Biochemist: The target is a bacterial nucleotidyltransferase family protein: MSKTVIEALRRDDALRLLAEHKLELADEFGVTALYLYGSVARNEAGPESDVDVLVELDGRPMGLFRFFDLQYRLEAILGTRVDLATPDALHRRIQTQVMNEAIRAA

The starting binder is: MSKARFLELLEKLRKVLSEESFERAKRRVESVSDDDAELYETLDKALEPLAKKNPKVKRKAFELVRELRAQ

Co-folded model of the target and the binder:
């Protein structure tokens, strides 16, 4: 019985998928920008790594669960678990690191 | 029964909430009608301040939303 290998999501595939869906995310959720950061952005992700996504929004009201609906949509798009953040929700200690490594997908 | 399902899923957050916070959230869910939209919004409002303060609560709350949306 061969061991099932779960392929880690590649940076370029993640960037492409996010860009392909940007317009629907903008329309449905008010997304104005999407960034990839963390291990996938560095091409260091393992099979169990979450994909770190940073999103900017157009300011329409968004509660916790609507934010989670966006996160769940991104998981469907990327085919794996997503850790979604906005710039103002980042802890001050890591905000500079995230902004230095973030790659704009769309 | 929708309310029963929301309460069952809320129970999964017991380990990451203080007993006081859990009981407050539970009472809020129990106090609204058995309507999915009202239950969803009530649980959202109950968990939002807790999730903003505690990343473990945020992660568990998202797992709850995944379960609600997966079925």
């Amino acid at each position: 019985m061969s061991k099932t290998v779960i392929e880690a999501l590649r940076r370029d595939d993640a960037l492409r998928l996010l860009a392909e869906h940007k317009l629907e995310l903008a329309d449905e959720f008010g997304v104005t920008a999407l960034y990839l950061y963390g291990s996938v952005a560095r091409n260091e992700a393992g099979p169990e790594s979450d994909v770190d996504v940073l999103v900017e929004l157009d300011g329409r009201p968004m509660g916790l669960f609507r934010f989670f609906d966006l996160q769940y949509r991104l998981e469907a798009i990327l085919g794996t678990r997503v850790d979604l953040a906005t710039p103002d929700a980042l802890h001050r200690r890591i905000q500079t690191q995230v902004m230095n490594e973030a790659i704009r997908a769309a | 029964m929708s309310k029963a399902r929301f309460l069952e899923l809320l129970e999964k957050l017991r380990k990451v909430l203080s007993e006081e916070s859990f009981e407050r959230a539970k009472r809020r869910v129990e106090s609204v009608s058995d309507d999915d939209a009202e239950l969803y919004e009530t649980l959202d409002k109950a968990l939002e301040p807790l999730a903003k303060k505690n990343p473990k609560v945020k992660r568990k709350a998202f797992e709850l939303v995944r379960e609600l949306r997966a079925q």

Structural biologist: All the structures and outcomes here are computed predictions, plausible but untested by measurement.

Biochemist: What does F62H do? In the binder's fourth helix, F62 lies against the target's F68, Q71, Y72 and E75.

Structural biologist: Predicted affinity falls sharply, and no reliable binding arrangement emerges. Histidine is smaller and more polar, so it probably covers this partly aromatic surface poorly.

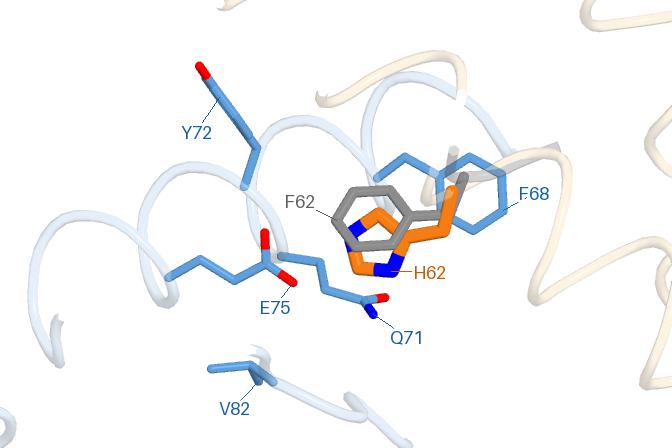
F62H beside target F68, Q71, Y72 and E75, with the old side chain gray, the new one orange and target residues blue. Only one of the repeated predictions is pictured each time, with dashes for its possible hydrogen bonds; the text goes by what most predictions agree on, which may be fewer bonds.

Biochemist: And L43I+V65P+A70Q? Binder L43, in the third helix, touches target F65. In the fourth, V65 touches target F65 and F68, while A70 grazes target Y72.

Structural biologist: There is a steep fall in predicted affinity, with no dependable complex. Proline disrupts helices, making it the likeliest cause, though the mutations are not separated.

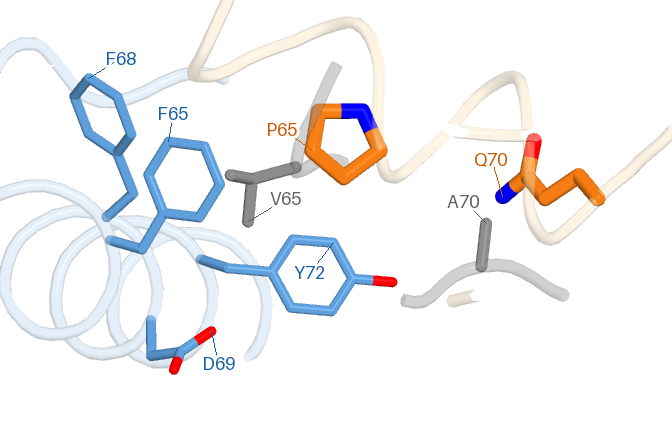
V65P and A70Q near target F65, F68, D69 and Y72.

Biochemist: What about L43I+L47D? Both binder leucines rest on target F65.

Structural biologist: Predicted affinity falls a long way, and the binder's placement becomes uncertain. Burying aspartate's charge against a phenyl ring should be costly, and isoleucine's different branching may also matter.

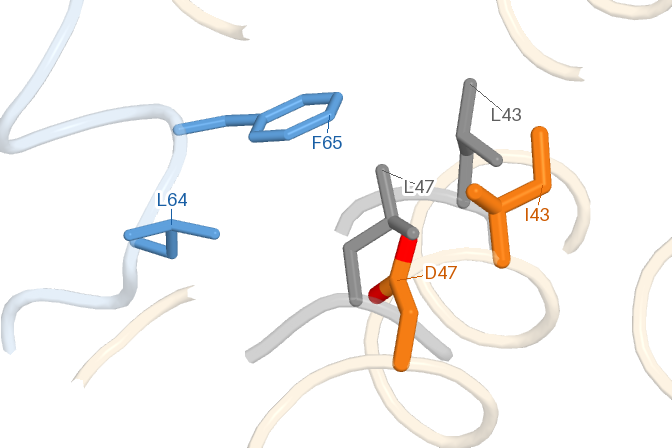
L47D and L43I near target L64 and F65.

Biochemist: Next is D44I+E48V+F62I. Binder D44 hydrogen-bonds to the backbone of target L64 and F65, E48 touches target L64, and F62 covers the patch around target F68.

Structural biologist: This brings a large fall in predicted affinity and no trustworthy arrangement. Isoleucine offers neither aspartate's hydrogen bonds nor phenylalanine's flat face, and either loss could contribute.

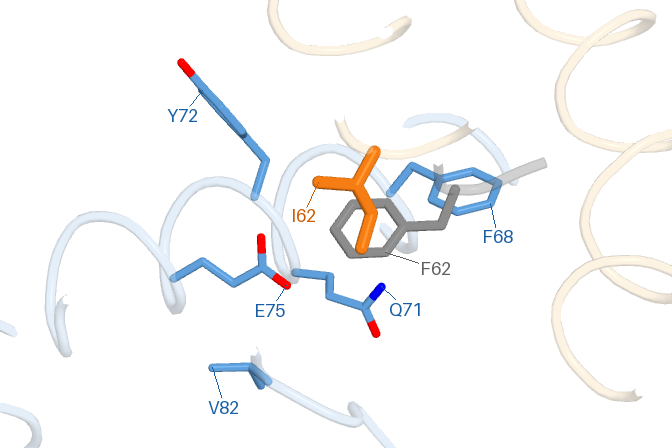
F62I beside target F68, Q71, Y72 and E75.

Biochemist: How does F62Y fare, replacing the binder ring that meets target F68, Q71, Y72 and E75?

Structural biologist: Predicted affinity rises, making this the best design so far. Tyrosine still packs against target F68, Q71 and E75, and adds hydrogen bonds to E75 and the Y72 backbone. Keeping the ring while adding a hydroxyl seems to suit this partly polar patch, even though binder Y40 loses its hydrogen bond to target D69.

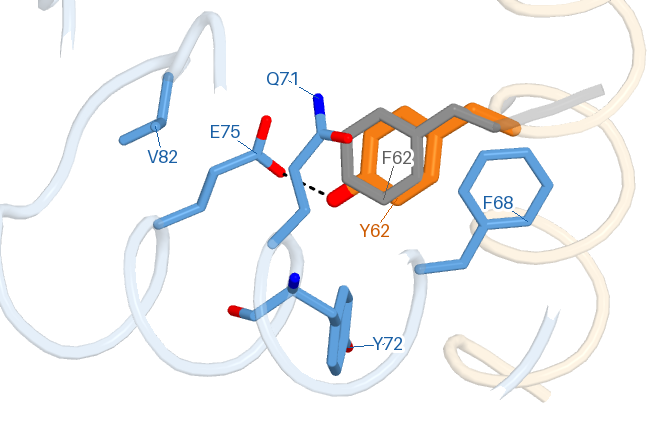
F62Y beside target F68, Q71, Y72 and E75.

Biochemist: On that background, what about S31G+D44E+E63D? Binder D44 sits against target G63, L64 and F65, bonding to the backbone of the latter two. S31 and E63 have no lasting target contact.

Structural biologist: Predicted affinity rises again, and all three are carried forward. Binder E44 preserves the backbone bonds, D63 forms a salt bridge with target R81, and G31 stays off the interface. The bridge may help, but no mutation can be credited individually.

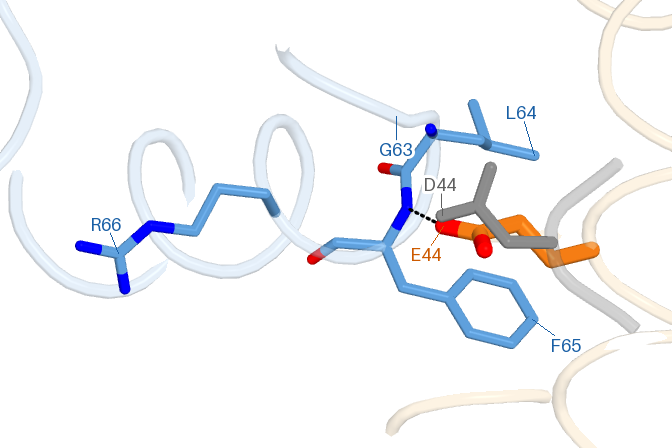
D44E beside target G63, L64, F65 and R66.

Biochemist: And R66E? The binder's R66, in the fourth helix, leans on target Y72.

Structural biologist: Predicted affinity falls heavily, leaving no convincing complex. Target E75 is nearby, so reversing the charge probably introduces repulsion.

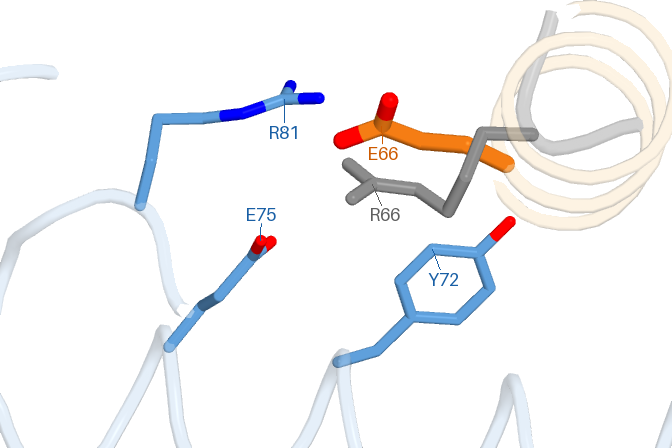
R66E near target Y72, E75 and R81.

Biochemist: What happens with K26R+K58R? Binder K26, in the second helix, makes no regular target contact. K58, in the fourth, hydrogen-bonds to the backbone of target L84.

Structural biologist: The pair makes predicted affinity rise and becomes the best design so far. Binder R58 keeps that bond, packs against target F68 and forms a salt bridge with target D83. Arginine's broad charged tip plausibly serves several partners at once, although R26, still off the interface, could contribute indirectly.

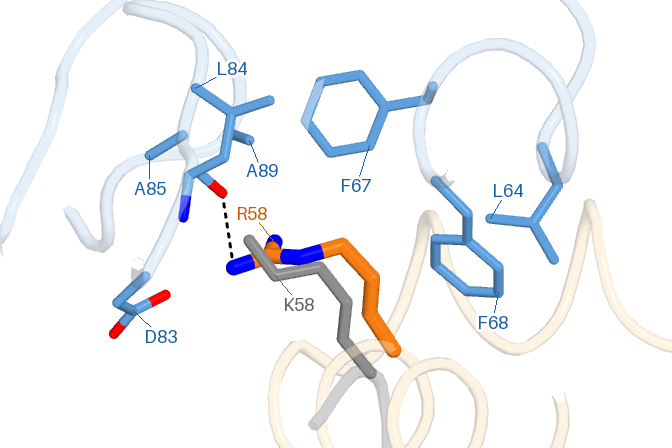
K58R among target F67, F68, D83 and L84.

Biochemist: Then R5M+K45R+K52M, where none of the original binder residues consistently touches the target?

Structural biologist: Predicted affinity is essentially unchanged, so the candidate is set aside. Binder M52 reaches target L64 and R59 pairs with target D50, but these additions bring no net benefit.

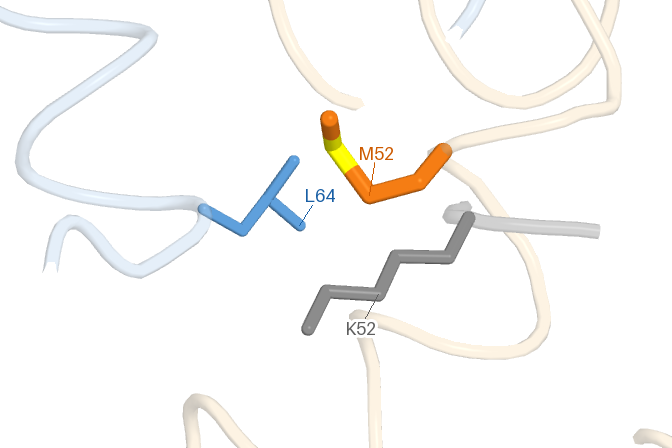
K52M beside target L64.

Biochemist: What about L43V+E44W+Y62F? Binder L43 touches target F65, E44 holds the backbone of target L64 and F65, and Y62 packs around target F68 while bonding to E75 and the Y72 backbone.

Structural biologist: Predicted affinity falls sharply, with no reliable placement. Phenylalanine at 62 was tolerated in the starting binder, so suspicion rests more on the shorter valine and on tryptophan, which is bulky and cannot accept glutamate's hydrogen bonds.

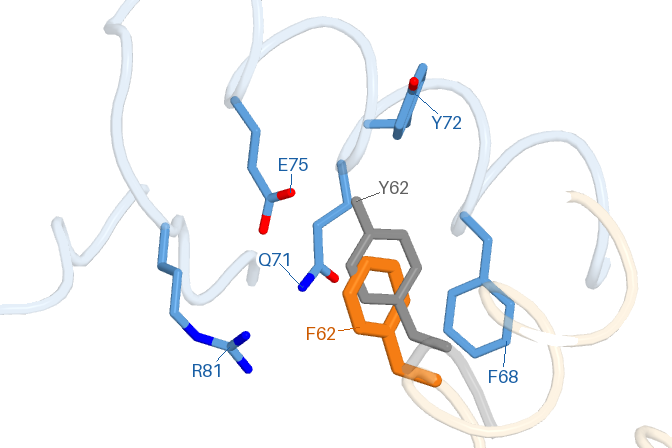
Y62F beside target F68, Q71, Y72 and E75.

Biochemist: And L47V+A61V? Binder L47 now only brushes target L64, and A61 sits against target F68.

Structural biologist: The fall in predicted affinity is large. Both valines touch target F65, and V61 retains target F68, while binder A51 loses target L64 and R59 approaches the like charge of target R81. Those shifts hardly explain so large an effect. Valine, branched close to the backbone, may fit these helices poorly.

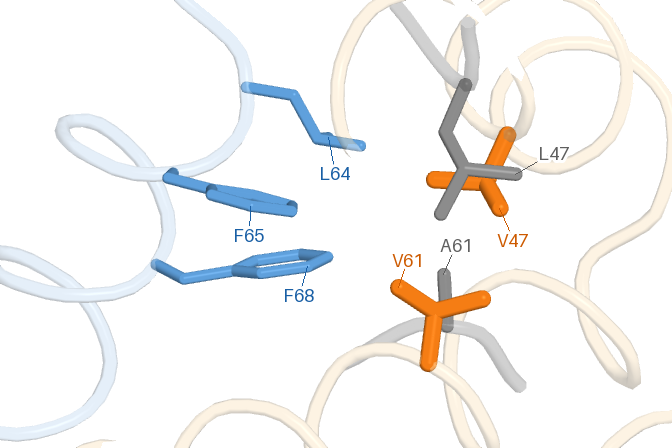
A61V and L47V near target L64, F65 and F68.

Biochemist: What does R58Q+R66L do? Binder R58 engages target F68, D83 and L84. Binder R66 touches target Y72 and forms a salt bridge with E75, but lies near the positive R81.

Structural biologist: Predicted affinity holds about level, and the arginines stay. Binder Q58 keeps only target F68, and L66 only target Y72. Neither salt bridge appears essential, though relieving repulsion from target R81 may offset their loss.

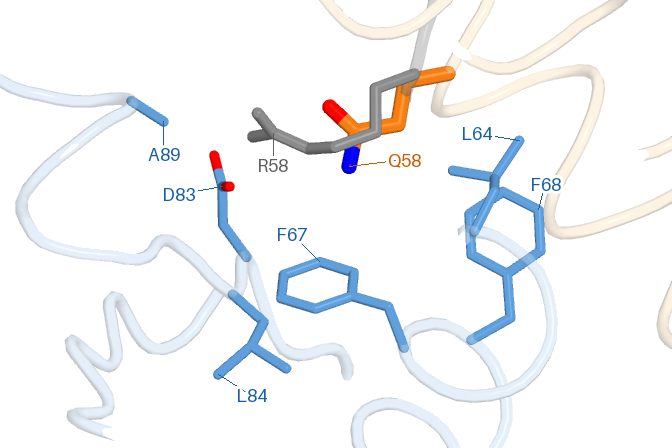
R58Q among target F67, F68, D83 and L84.

Biochemist: How about Y62M+V65W? Binder Y62 packs around target F68 and bonds to E75 and the Y72 backbone, while V65 lies against target F65 and F68.

Structural biologist: Predicted affinity falls, though not drastically. Binder M62 retains much of the packing but no hydrogen bonds. W65 keeps both phenylalanines and bonds to target D69. Binder D63 and R66 lose their salt bridges, while R59 gains one with target E75 but nears target R81. Losing the tyrosine and accommodating tryptophan's bulk may both cost something.

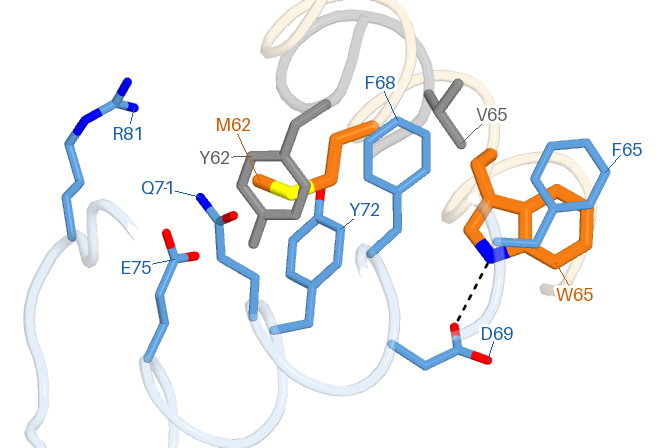
Y62M and V65W near target F65, F68, D69, Y72 and E75.

Biochemist: Next comes R58F+R66L+R69V. These binder arginines form salt bridges with target D83, E75 and D69, respectively.

Structural biologist: Predicted affinity falls steeply, and no credible complex remains. L66 was tolerated alongside Q58, which points toward the ring at 58, the lost charge at 69, or the combined removal of the arginines.

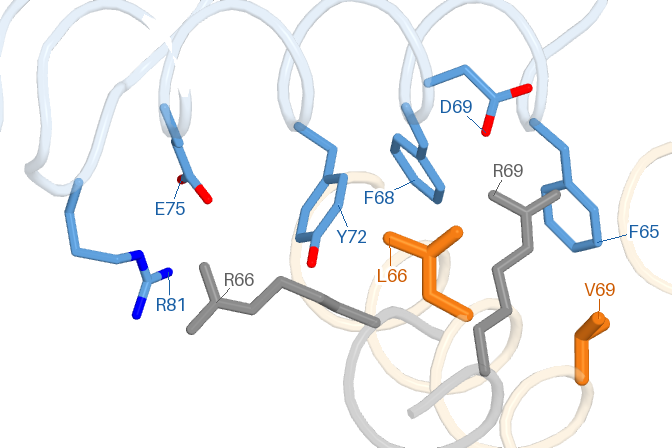
R66L and R69V near target D69, Y72, E75 and R81.

Biochemist: And L43F+R69L? Binder L43 rests on target F65, and binder R69 pairs with target D69.

Structural biologist: Again predicted affinity falls far, without a dependable arrangement. Phenylalanine may crowd target F65, and leucine cannot form the salt bridge. Either could be responsible.

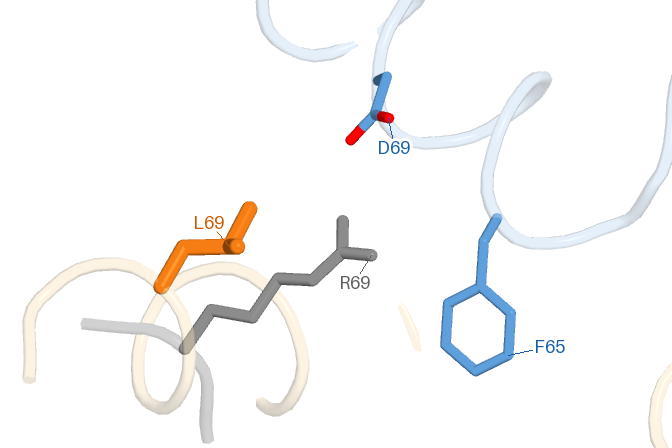
R69L near target F65 and D69.

Biochemist: What about D36E+Y40F+K52M, all in the binder's third helix? Y40 touches target F65, while D36 and K52 have no stable target contact.

Structural biologist: Predicted affinity rises, and all three join the best design so far. Binder F40 keeps target F65, M52 reaches target L64 and F67, and E36 stays clear. Binder E48 gains contact with target G63 and a bond to the L64 backbone, while Y62 loses its bond to the target Y72 backbone. Fuller coverage of the hydrophobic patch may explain the gain, but K52M brought no net benefit in its earlier combination.

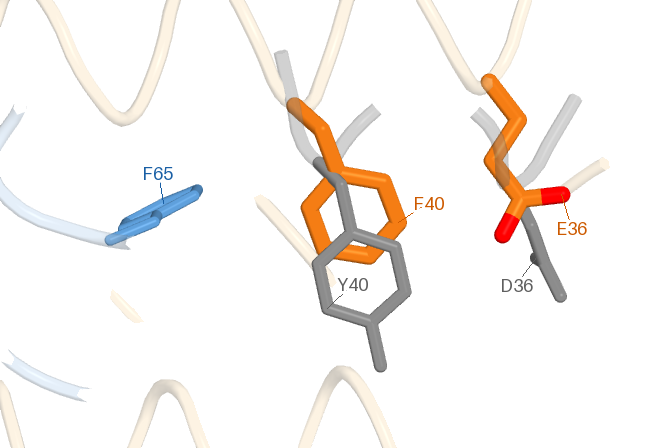
Y40F and D36E, shown with target F65.

Biochemist: And R58M? In this design, binder R58 lies against target F67.

Structural biologist: Predicted affinity falls sharply, and the binder shifts position. M58 meets target L64 and F68, binder L47 gains target F65, and R59 gains target Y72. However, binder F40 leaves target F65, and E48 loses target G63 and its backbone bond. Since lysine and glutamine served earlier, a polar tip at 58 may help hold the binder in register.

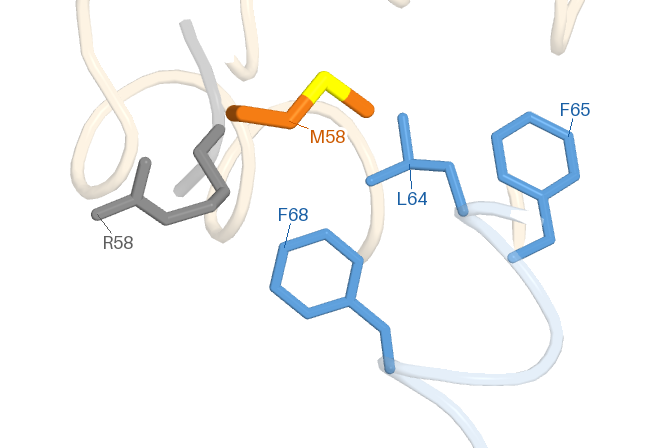
R58M near target L64, F65 and F68.

Biochemist: Which design comes out best overall?

Structural biologist: The one carrying K26R+S31G+D36E+Y40F+D44E+K52M+K58R+F62Y+E63D, with a confidently modelled interface and predicted affinity far above the start: MSKARFLELLEKLRKVLSEESFERARRRVEGVSDDEAELFETLEKALEPLAMKNPKVRRKAYDLVRELRAQ

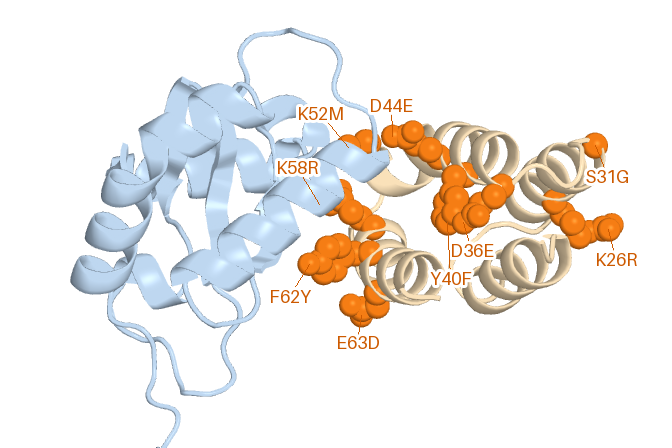
The final complex, with the target pale blue, the binder pale orange and side chains that differ from the start as orange spheres.

Biochemist: So what does this target want from a binder?

Structural biologist: The predictions favor hydrophobic side chains from the third and fourth helices covering target L64, F65, F67 and F68. Binder F40, L43, A51, M52, A61 and V65 provide that cover. Around it, they favor acidic side chains at binder 44 and 48 to bond with the target's backbone, and tyrosine at 62 to pack on target F68 and bond to E75. They also favor a long polar residue at 58, and arginines at 59 and 69 facing target D83 and D69.

They disfavor an acid at binder 66, histidine at 62 and methionine at 58. Proline at 65, aspartate at 47, valines at 47 and 61, hydrophobic residues at 44 or 69, and replacements for L43 also look risky, although those appear only in combinations.